# Mutations in a minibinder against a DUF971 domain protein

The target is a DUF971 domain-containing protein from Bradymonadaceae.

Target sequence: MSWHPHPTEIRALEDEGILRIKFSDDEEFDYDTVILRGYCPCAVCQGHGSRPLKWNPPKRKSQIVVDDIGQVGNYAMCIAWEDGHNTGVYSWEFLREIVEKPEQIFEEWPVEFEGLDS

Starting minibinder: QLLKALEEIFSSGKIFYGFPRLVRDEDGRMLVYQIRRRIVNGIPILRVNVWAKSKKDISDELLKKIAKLIEKNSGIKVKSIKLREVKYNNQ

In silico complex, binder last:
Amino acid sequence: MSWHPHPTEIRALEDEGILRIKFSDDEEFDYDTVILRGYCPCAVCQGHGSRPLKWNPPKRKSQIVVDDIGQVGNYAMCIAWEDGHNTGVYSWEFLREIVEKPEQIFEEWPVEFEGLDS
Amino acid sequence: QLLKALEEIFSSGKIFYGFPRLVRDEDGRMLVYQIRRRIVNGIPILRVNVWAKSKKDISDELLKKIAKLIEKNSGIKVKSIKLREVKYNNQ
Repeated sequence: MSWHPHPTEIRALEDEGILRIKFSDDEEFDYDTVILRGYCPCAVCQGHGSRPLKWNPPKRKSQIVVDDIGQVGNYAMCIAWEDGHNTGVYSWEFLREIVEKPEQIFEEWPVEFEGLDS
Repeated sequence: QLLKALEEIFSSGKIFYGFPRLVRDEDGRMLVYQIRRRIVNGIPILRVNVWAKSKKDISDELLKKIAKLIEKNSGIKVKSIKLREVKYNNQ
């Protein structure tokens, strides 16, 4: 009974500040890298990992520039950020939850960003 | 006014899909909007979700105006727009 789609394409669009993911169910989502980092699900960022997720605002551009993306099993990806942070495991389920049921995940809604060091 | 704030955002020429975004007007009213983009038989369509702290702040007429604003600035048909209730997860 798993209907959680998996990515068929993952593109980092650095100039736009997004990670574009196309899923097997033909949906395409633009994930702001500032949001992915600020809500990184790893234990360093979230502690126990309970819901709602804590917002940890990035403070420098190197924290939101994607250096590399690796696959973790058949269920997730790991993002390595330019600042060296690489402990976040973003499951396909998580990536869909934050766009489909954001009210169940976030402690507070992200505010619109003006950019880092603007 | 929320619609004016949305006009300013969308007229900037960049509409990002998938992730919900917060907008506030000058009166402190806010909503979260999400524009989901899907390709059906080579034709893009949009489905829009809106969350508000109180459903009383968002009328059906405002939703229709938001949908038309998104269509104007994206060039893509909005197939549906839905108002969803914000649920506080405070247990």

All structures and binding effects described here are computed, not measured.

## Trial 1: L22Y and R36Y

With L22Y and R36Y, predicted binding is essentially unchanged, and the starting sequence remains the working design. Tyr36 still rests on target Phe29 and lies against Glu100, but lacks the arginine's salt bridges to target Glu27 and Glu100. Removing a positive charge from beside target Arg96 may offset that loss, as may new contacts from binder Phe19 to target Asp30 and Tyr31. Position 22 only grazes the target either way.

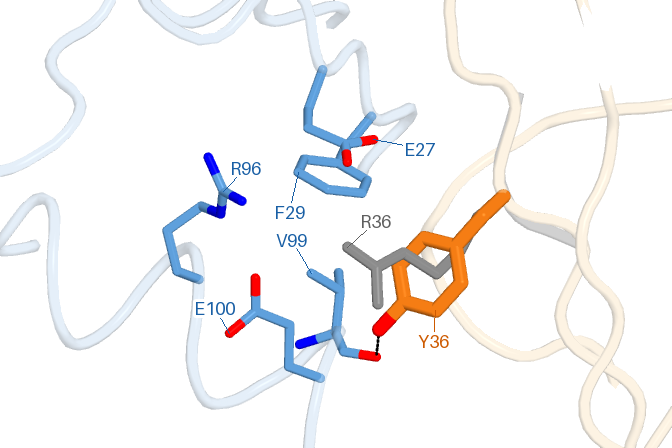
R36Y near target Glu27, Phe29, Arg96 and Glu100, with the old side chain gray, the new one orange and target residues blue. The close-ups each come from a single predicted structure, whose polar contacts are dashed; only those that persist from model to model count as bonds in the text.

## Trial 2: R36I and R38F

R36I with R38F is computed to be unfavorable, and neither is kept. The variant has no reliable placement on the target. Binder Arg38 only brushes the target's acidic Asp25, Asp26 and Glu27, but replacing it along with Arg36 plausibly leaves this region too little complementary charge.

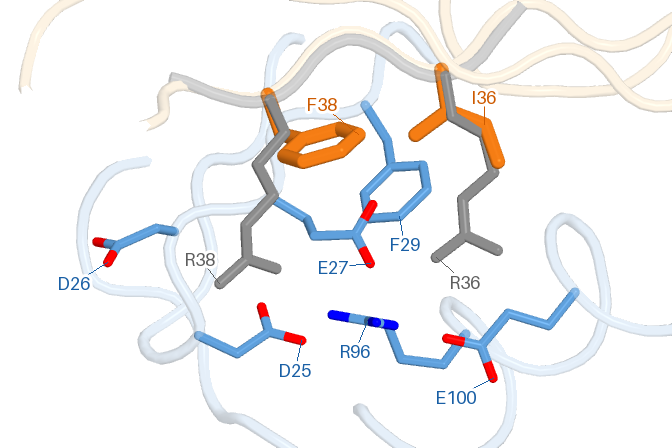
R36I and R38F overlaid on the earlier pose, near target Asp25, Asp26, Glu27, Phe29 and Glu100.

## Trial 3: R21Q, L22P and R24P

Computed binding goes down after R21Q, L22P and R24P, so the set is dropped. The binding mode becomes uncertain. Glutamine cannot reproduce the salt bridge from binder Arg21 to target Asp32, and prolines, which lack a backbone NH, may distort the binder's first strand.

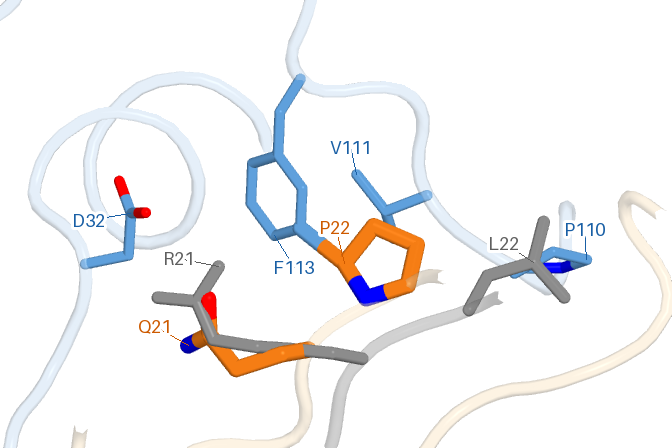
L22P and R21Q with target Asp32, Pro110, Val111 and Phe113.

## Trial 4: P20L and S80D

Predicted binding is stronger with P20L and S80D, and both enter the working design. Pro20 lies against target Pro102 and Trp109; the longer leucine also reaches Ile35 and Phe106, covering more nonpolar surface. Position 80 makes no lasting target contact, so the leucine is the likelier cause.

The binder also shifts. Its Phe19 meets target Tyr31, Leu22 meets Phe113, and Arg21 hydrogen-bonds to the Glu16 backbone, while binder Arg36 moves away from target Glu27 and Arg96.

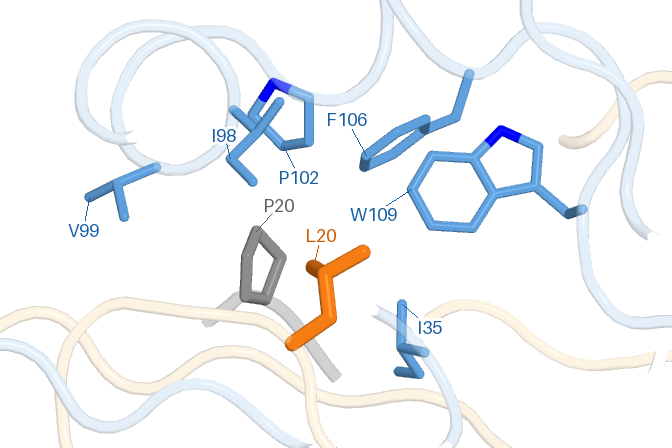
P20L among target Ile35, Pro102, Phe106 and Trp109.

## Trial 5: L22P, Q34R and V86E

The combination of L22P, Q34R and V86E is computed to be highly unfavorable and is discarded. No dependable complex emerges, and each mutation could contribute. Binder Leu22 sits against target Pro110 and Phe113, Gln34 hydrogen-bonds to the backbone of target Val99, and Val86 touches target Trp109, where a glutamate would put charge against an aromatic surface.

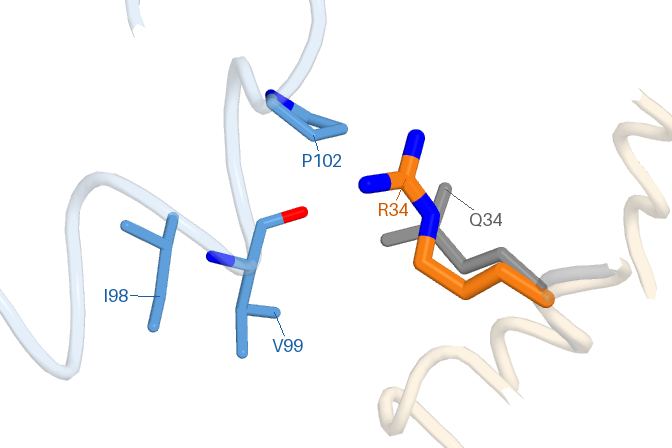
Q34R superimposed on the earlier pose, beside target Ile98, Val99 and Pro102.

## Trial 6: R36N and R38F

R36N and R38F send computed binding sharply down, and the working design stands. The variant cannot be positioned with confidence. Binder Arg36 now contacts target Val99, including its backbone, and pairs with Glu100; asparagine is neutral and probably too short to substitute. R38F also appears in trial 2, so it may share responsibility.

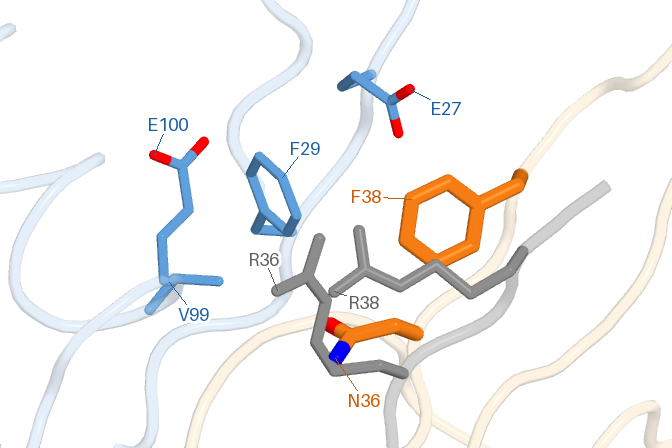
R36N and R38F near target Glu27, Phe29, Val99 and Glu100.

## Trial 7: Y17F, G18E and E85D

With Y17F, G18E and E85D, predicted binding is much weaker, and none is retained. The pose is unresolved. Binder Tyr17 bonds to target Asp30 through its backbone, which phenylalanine could also do, and binder Glu85 hardly reaches the target. G18E is therefore a plausible cause, since it adds bulk and negative charge to a loop running along an acidic target strand.

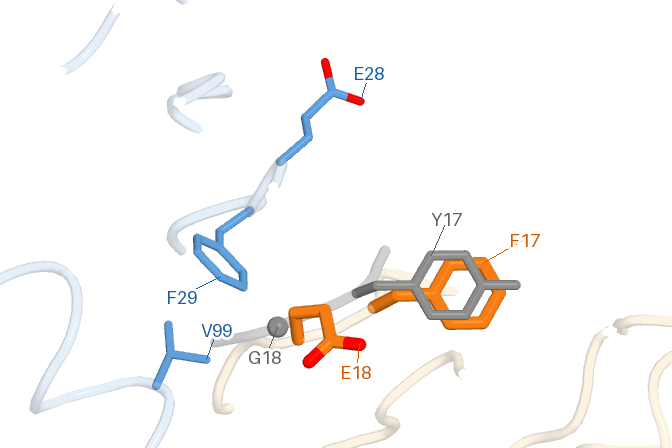
G18E and Y17F beside target Glu28, Phe29 and Val99.

## Trial 8: D27N and R38K

D27N with R38K is computed to be favorable, and the pair is carried forward. Neither new residue holds a contact with the target, and position 38 loses its faint touch on target Glu100. Binder Lys53 newly lies against target Glu112. Removing a negative charge may suit this acidic target, but the contacts offer little explanation.

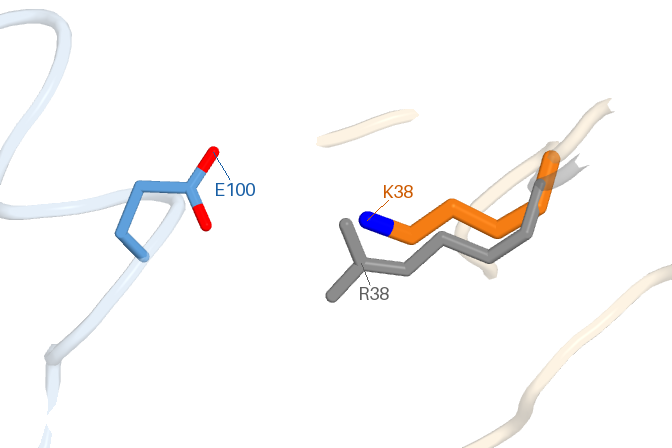
R38K and target Glu100.

## Trial 9: L2Y and M30V

Computed binding goes down steeply with L2Y and M30V, which are set aside. No trustworthy pose remains. Binder Met30 rests on target Val111 and Phe113, and valine has less reach. Binder Leu2 lies in a helix away from the contacts, where a bulky tyrosine might disturb the binder's own fold.

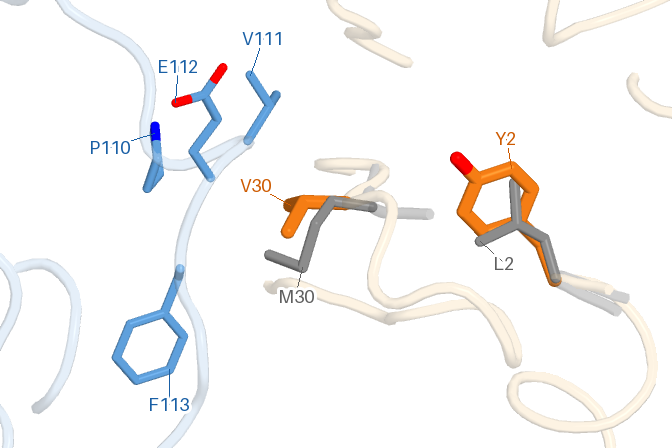
M30V and L2Y laid over the earlier pose, with target Pro110, Val111, Glu112 and Phe113.

## Trial 10: G18I and Y88V

G18I and Y88V make predicted binding far weaker, and both are rejected. Val88 loses the tyrosine's contact with target Val111, while Ile18 of the binder merely skims target Asp30. Binder Phe19 and Leu22 gain backbone hydrogen bonds to target Asp30 and Asp32, respectively. However, binder Tyr17 loses its bond to the Asp30 side chain, Leu20 leaves target Pro102, and Arg21 leaves target Ile18. Replacing the flexible glycine may have reseated the loop.

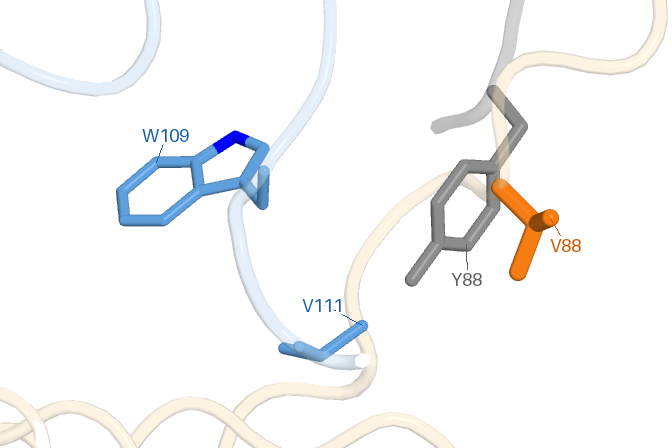
Y88V near target Trp109 and Val111.

## Trial 11: F16L and Q34R

The pair F16L and Q34R is computed to be very unfavorable and is not adopted. Its placement is uncertain. The ring of binder Phe16 spans target Glu16, Ile18 and Asp30, a surface leucine may cover less well. As in trial 5, arginine may be too long to preserve Gln34's bond to the target Val99 backbone, though neither trial isolates it.

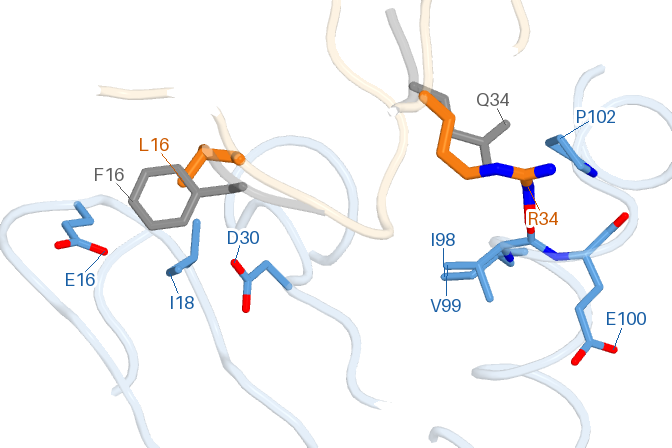
F16L and Q34R with target Glu16, Ile18, Asp30, Val99 and Pro102.

## Trial 12: Y17I and A52S

Predicted binding is much weaker after Y17I and A52S, leaving the working design as it is. Ile17 keeps the main-chain pairing with target Asp30 but loses the bond to its side chain, and binder Phe19 parts from target Phe106. A β-branched residue may alter the loop's shape. Ser52 gives up only a marginal contact with target Val111.

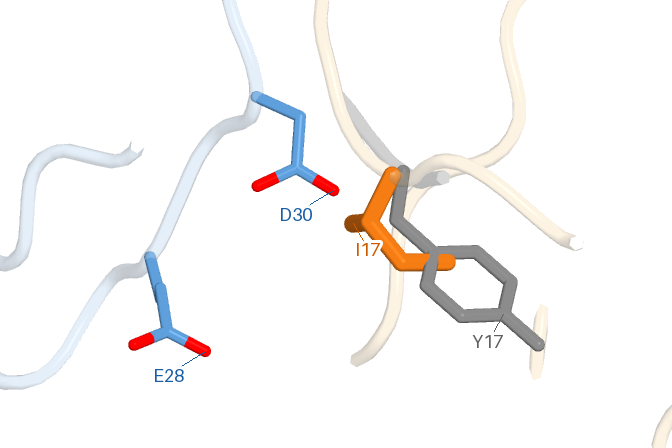
Y17I beside target Glu28 and Asp30.

## Trial 13: M30V, K38R and V50I

Computed binding goes up with M30V, K38R and V50I, and all three join the working design. Val30 keeps the methionine's contacts with target Val111 and Phe113, which points to L2Y as the likelier liability in trial 9. The restored Arg38 just reaches target Glu100, and Ile50 stays off the interface. The contacts do not explain the gain, although valine and isoleucine generally suit strands.

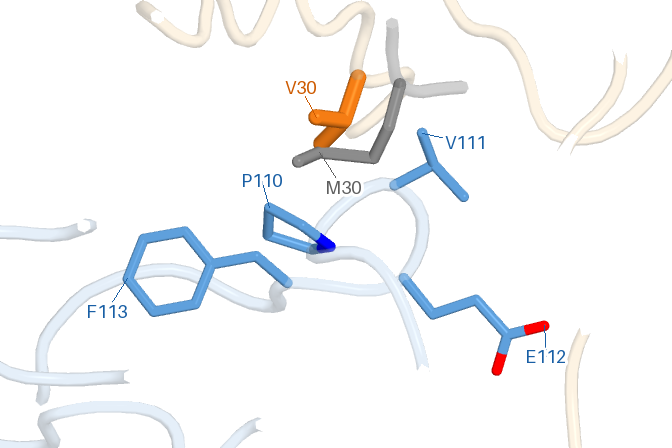
M30V against target Pro110, Val111, Glu112 and Phe113.

## Trial 14: R21L and W51Y

Together, R21L and W51Y are computed to be strongly unfavorable, and they are dropped. No convincing pose is found. Leucine cannot supply Arg21's salt bridge to target Asp32 or its hydrogen bond to the Glu16 backbone. Binder Trp51 covers target Pro102, Glu103 and Trp109 and hydrogen-bonds to Glu103, an arrangement the smaller tyrosine may not match.

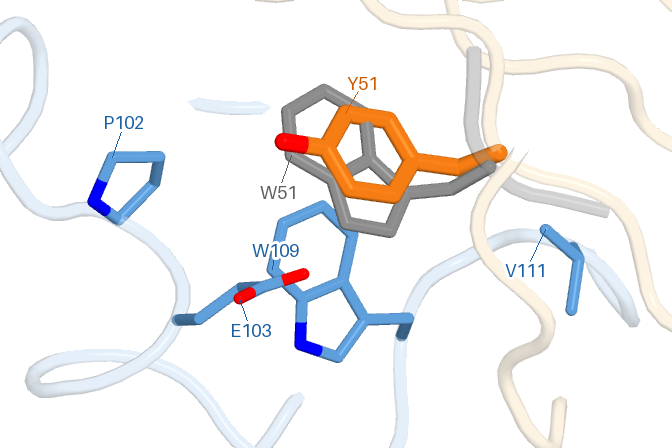
W51Y overlaid on the earlier pose, near target Pro102, Glu103 and Trp109.

## Trial 15: R21P and L22M

With R21P and L22M, computed binding goes far down, and neither is kept. The complex is poorly defined. Methionine could plausibly replace binder Leu22 against target Ile35 and Phe113. Proline seems the harsher change, as it removes Arg21's polar interactions and constrains the strand.

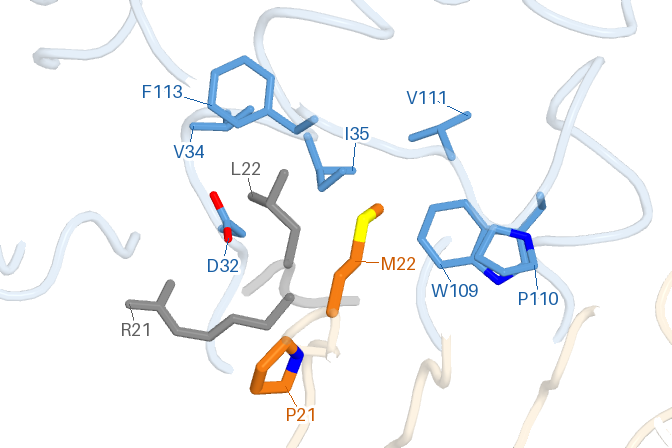
L22M and R21P near target Asp32, Ile35 and Phe113.

## Trial 16: F16M and K53R

F16M with K53R gives much weaker predicted binding and is not carried forward. Met16 keeps contact with target Ile18 and Asp30 but not Glu16. Arg53 retains the lysine's contact with target Val111 and salt bridge to Glu112, though it no longer nestles against Glu112. Binder Leu22 gains a backbone bond to target Asp32, while Tyr17 again loses its bond to the Asp30 side chain. These changes look modest for so large a drop.

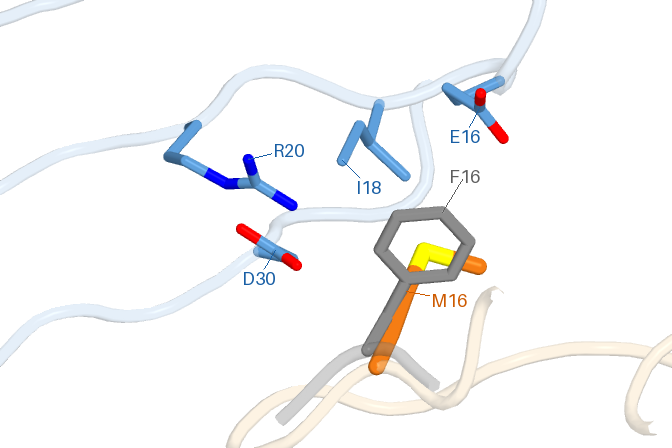
F16M with target Glu16, Ile18, Arg20 and Asp30.

## Trial 17: F19T, L20P and V32I

Predicted binding is stronger with F19T, L20P and V32I, and all are kept. Thr19 gives up the phenylalanine's contacts with target Ile35, Val99 and Phe106 but stays against Tyr31 and Ile98. It adds main-chain pairing with target Asp30 and a hydrogen bond to the Asp32 backbone. The restored Pro20 touches only target Pro102, and Ile32 keeps target Trp109 while losing Pro110.

Binder Arg36 trades its salt bridge with target Glu100 for a bond to the Val99 backbone, and binder Trp51 leaves target Glu103. A closer polar fit along the target strand may outweigh the lost contacts, but no mutation is isolated.

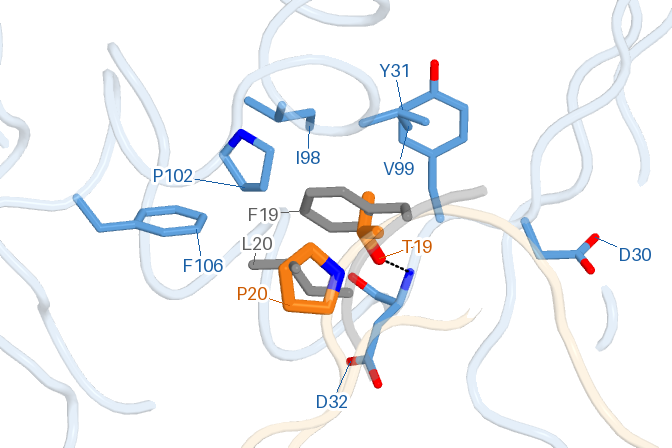
F19T and L20P with target Asp30, Tyr31, Asp32, Ile98 and Pro102.

## What the predictions favor

The trial 17 variant is the best overall, with a confidently modelled interface and much stronger predicted binding than the start. It carries F19T, D27N, M30V, V32I, V50I and S80D.

Final minibinder: QLLKALEEIFSSGKIFYGTPRLVRDENGRVLIYQIRRRIVNGIPILRVNIWAKSKKDISDELLKKIAKLIEKNSGIKVKDIKLREVKYNNQ

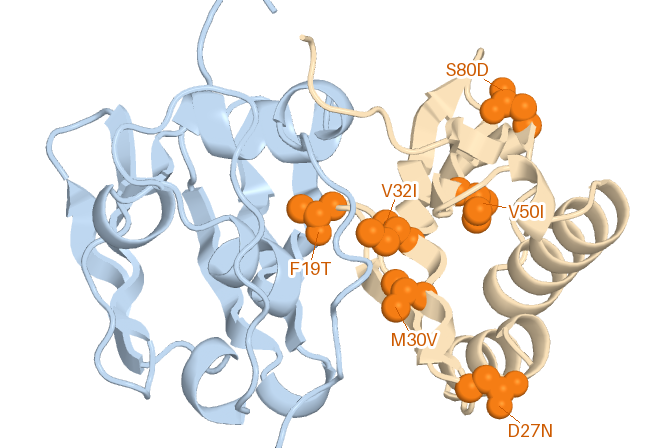
The final complex, with the target pale blue, the binder pale orange and side chains that differ from the start as orange spheres.

The predictions favor a binder loop that hydrogen-bonds along target Asp30 to Asp32. It has aromatic residues at 16 and 17, glycine at 18 and a small hydroxyl-bearing residue, threonine, at 19, followed by Arg21 to pair with target Asp32. Position 20 takes leucine or proline against target Pro102, apparently depending on its neighbors.

Nonpolar side chains suit the adjoining surface: binder Leu22 meets target Ile35, Trp55 and Phe113, while binder Ile32, Trp51 and Val86 gather on target Trp109. Binder Lys53 rests on target Val111. Hydrogen-bond donors secure the edges, with binder Gln34 and Arg36 reaching the target Val99 backbone and Arg24 that of Phe113 and Glu114. Tyrosine is also tolerated at 22 and 36 in the starting design.

Because mutations come in groups, the cautions are inferences. The predictions disfavor replacing Phe16, Tyr17, Gly18 or Arg21, placing proline in the first strand, introducing arginine at 34, and combining a short side chain at 36 with phenylalanine at 38.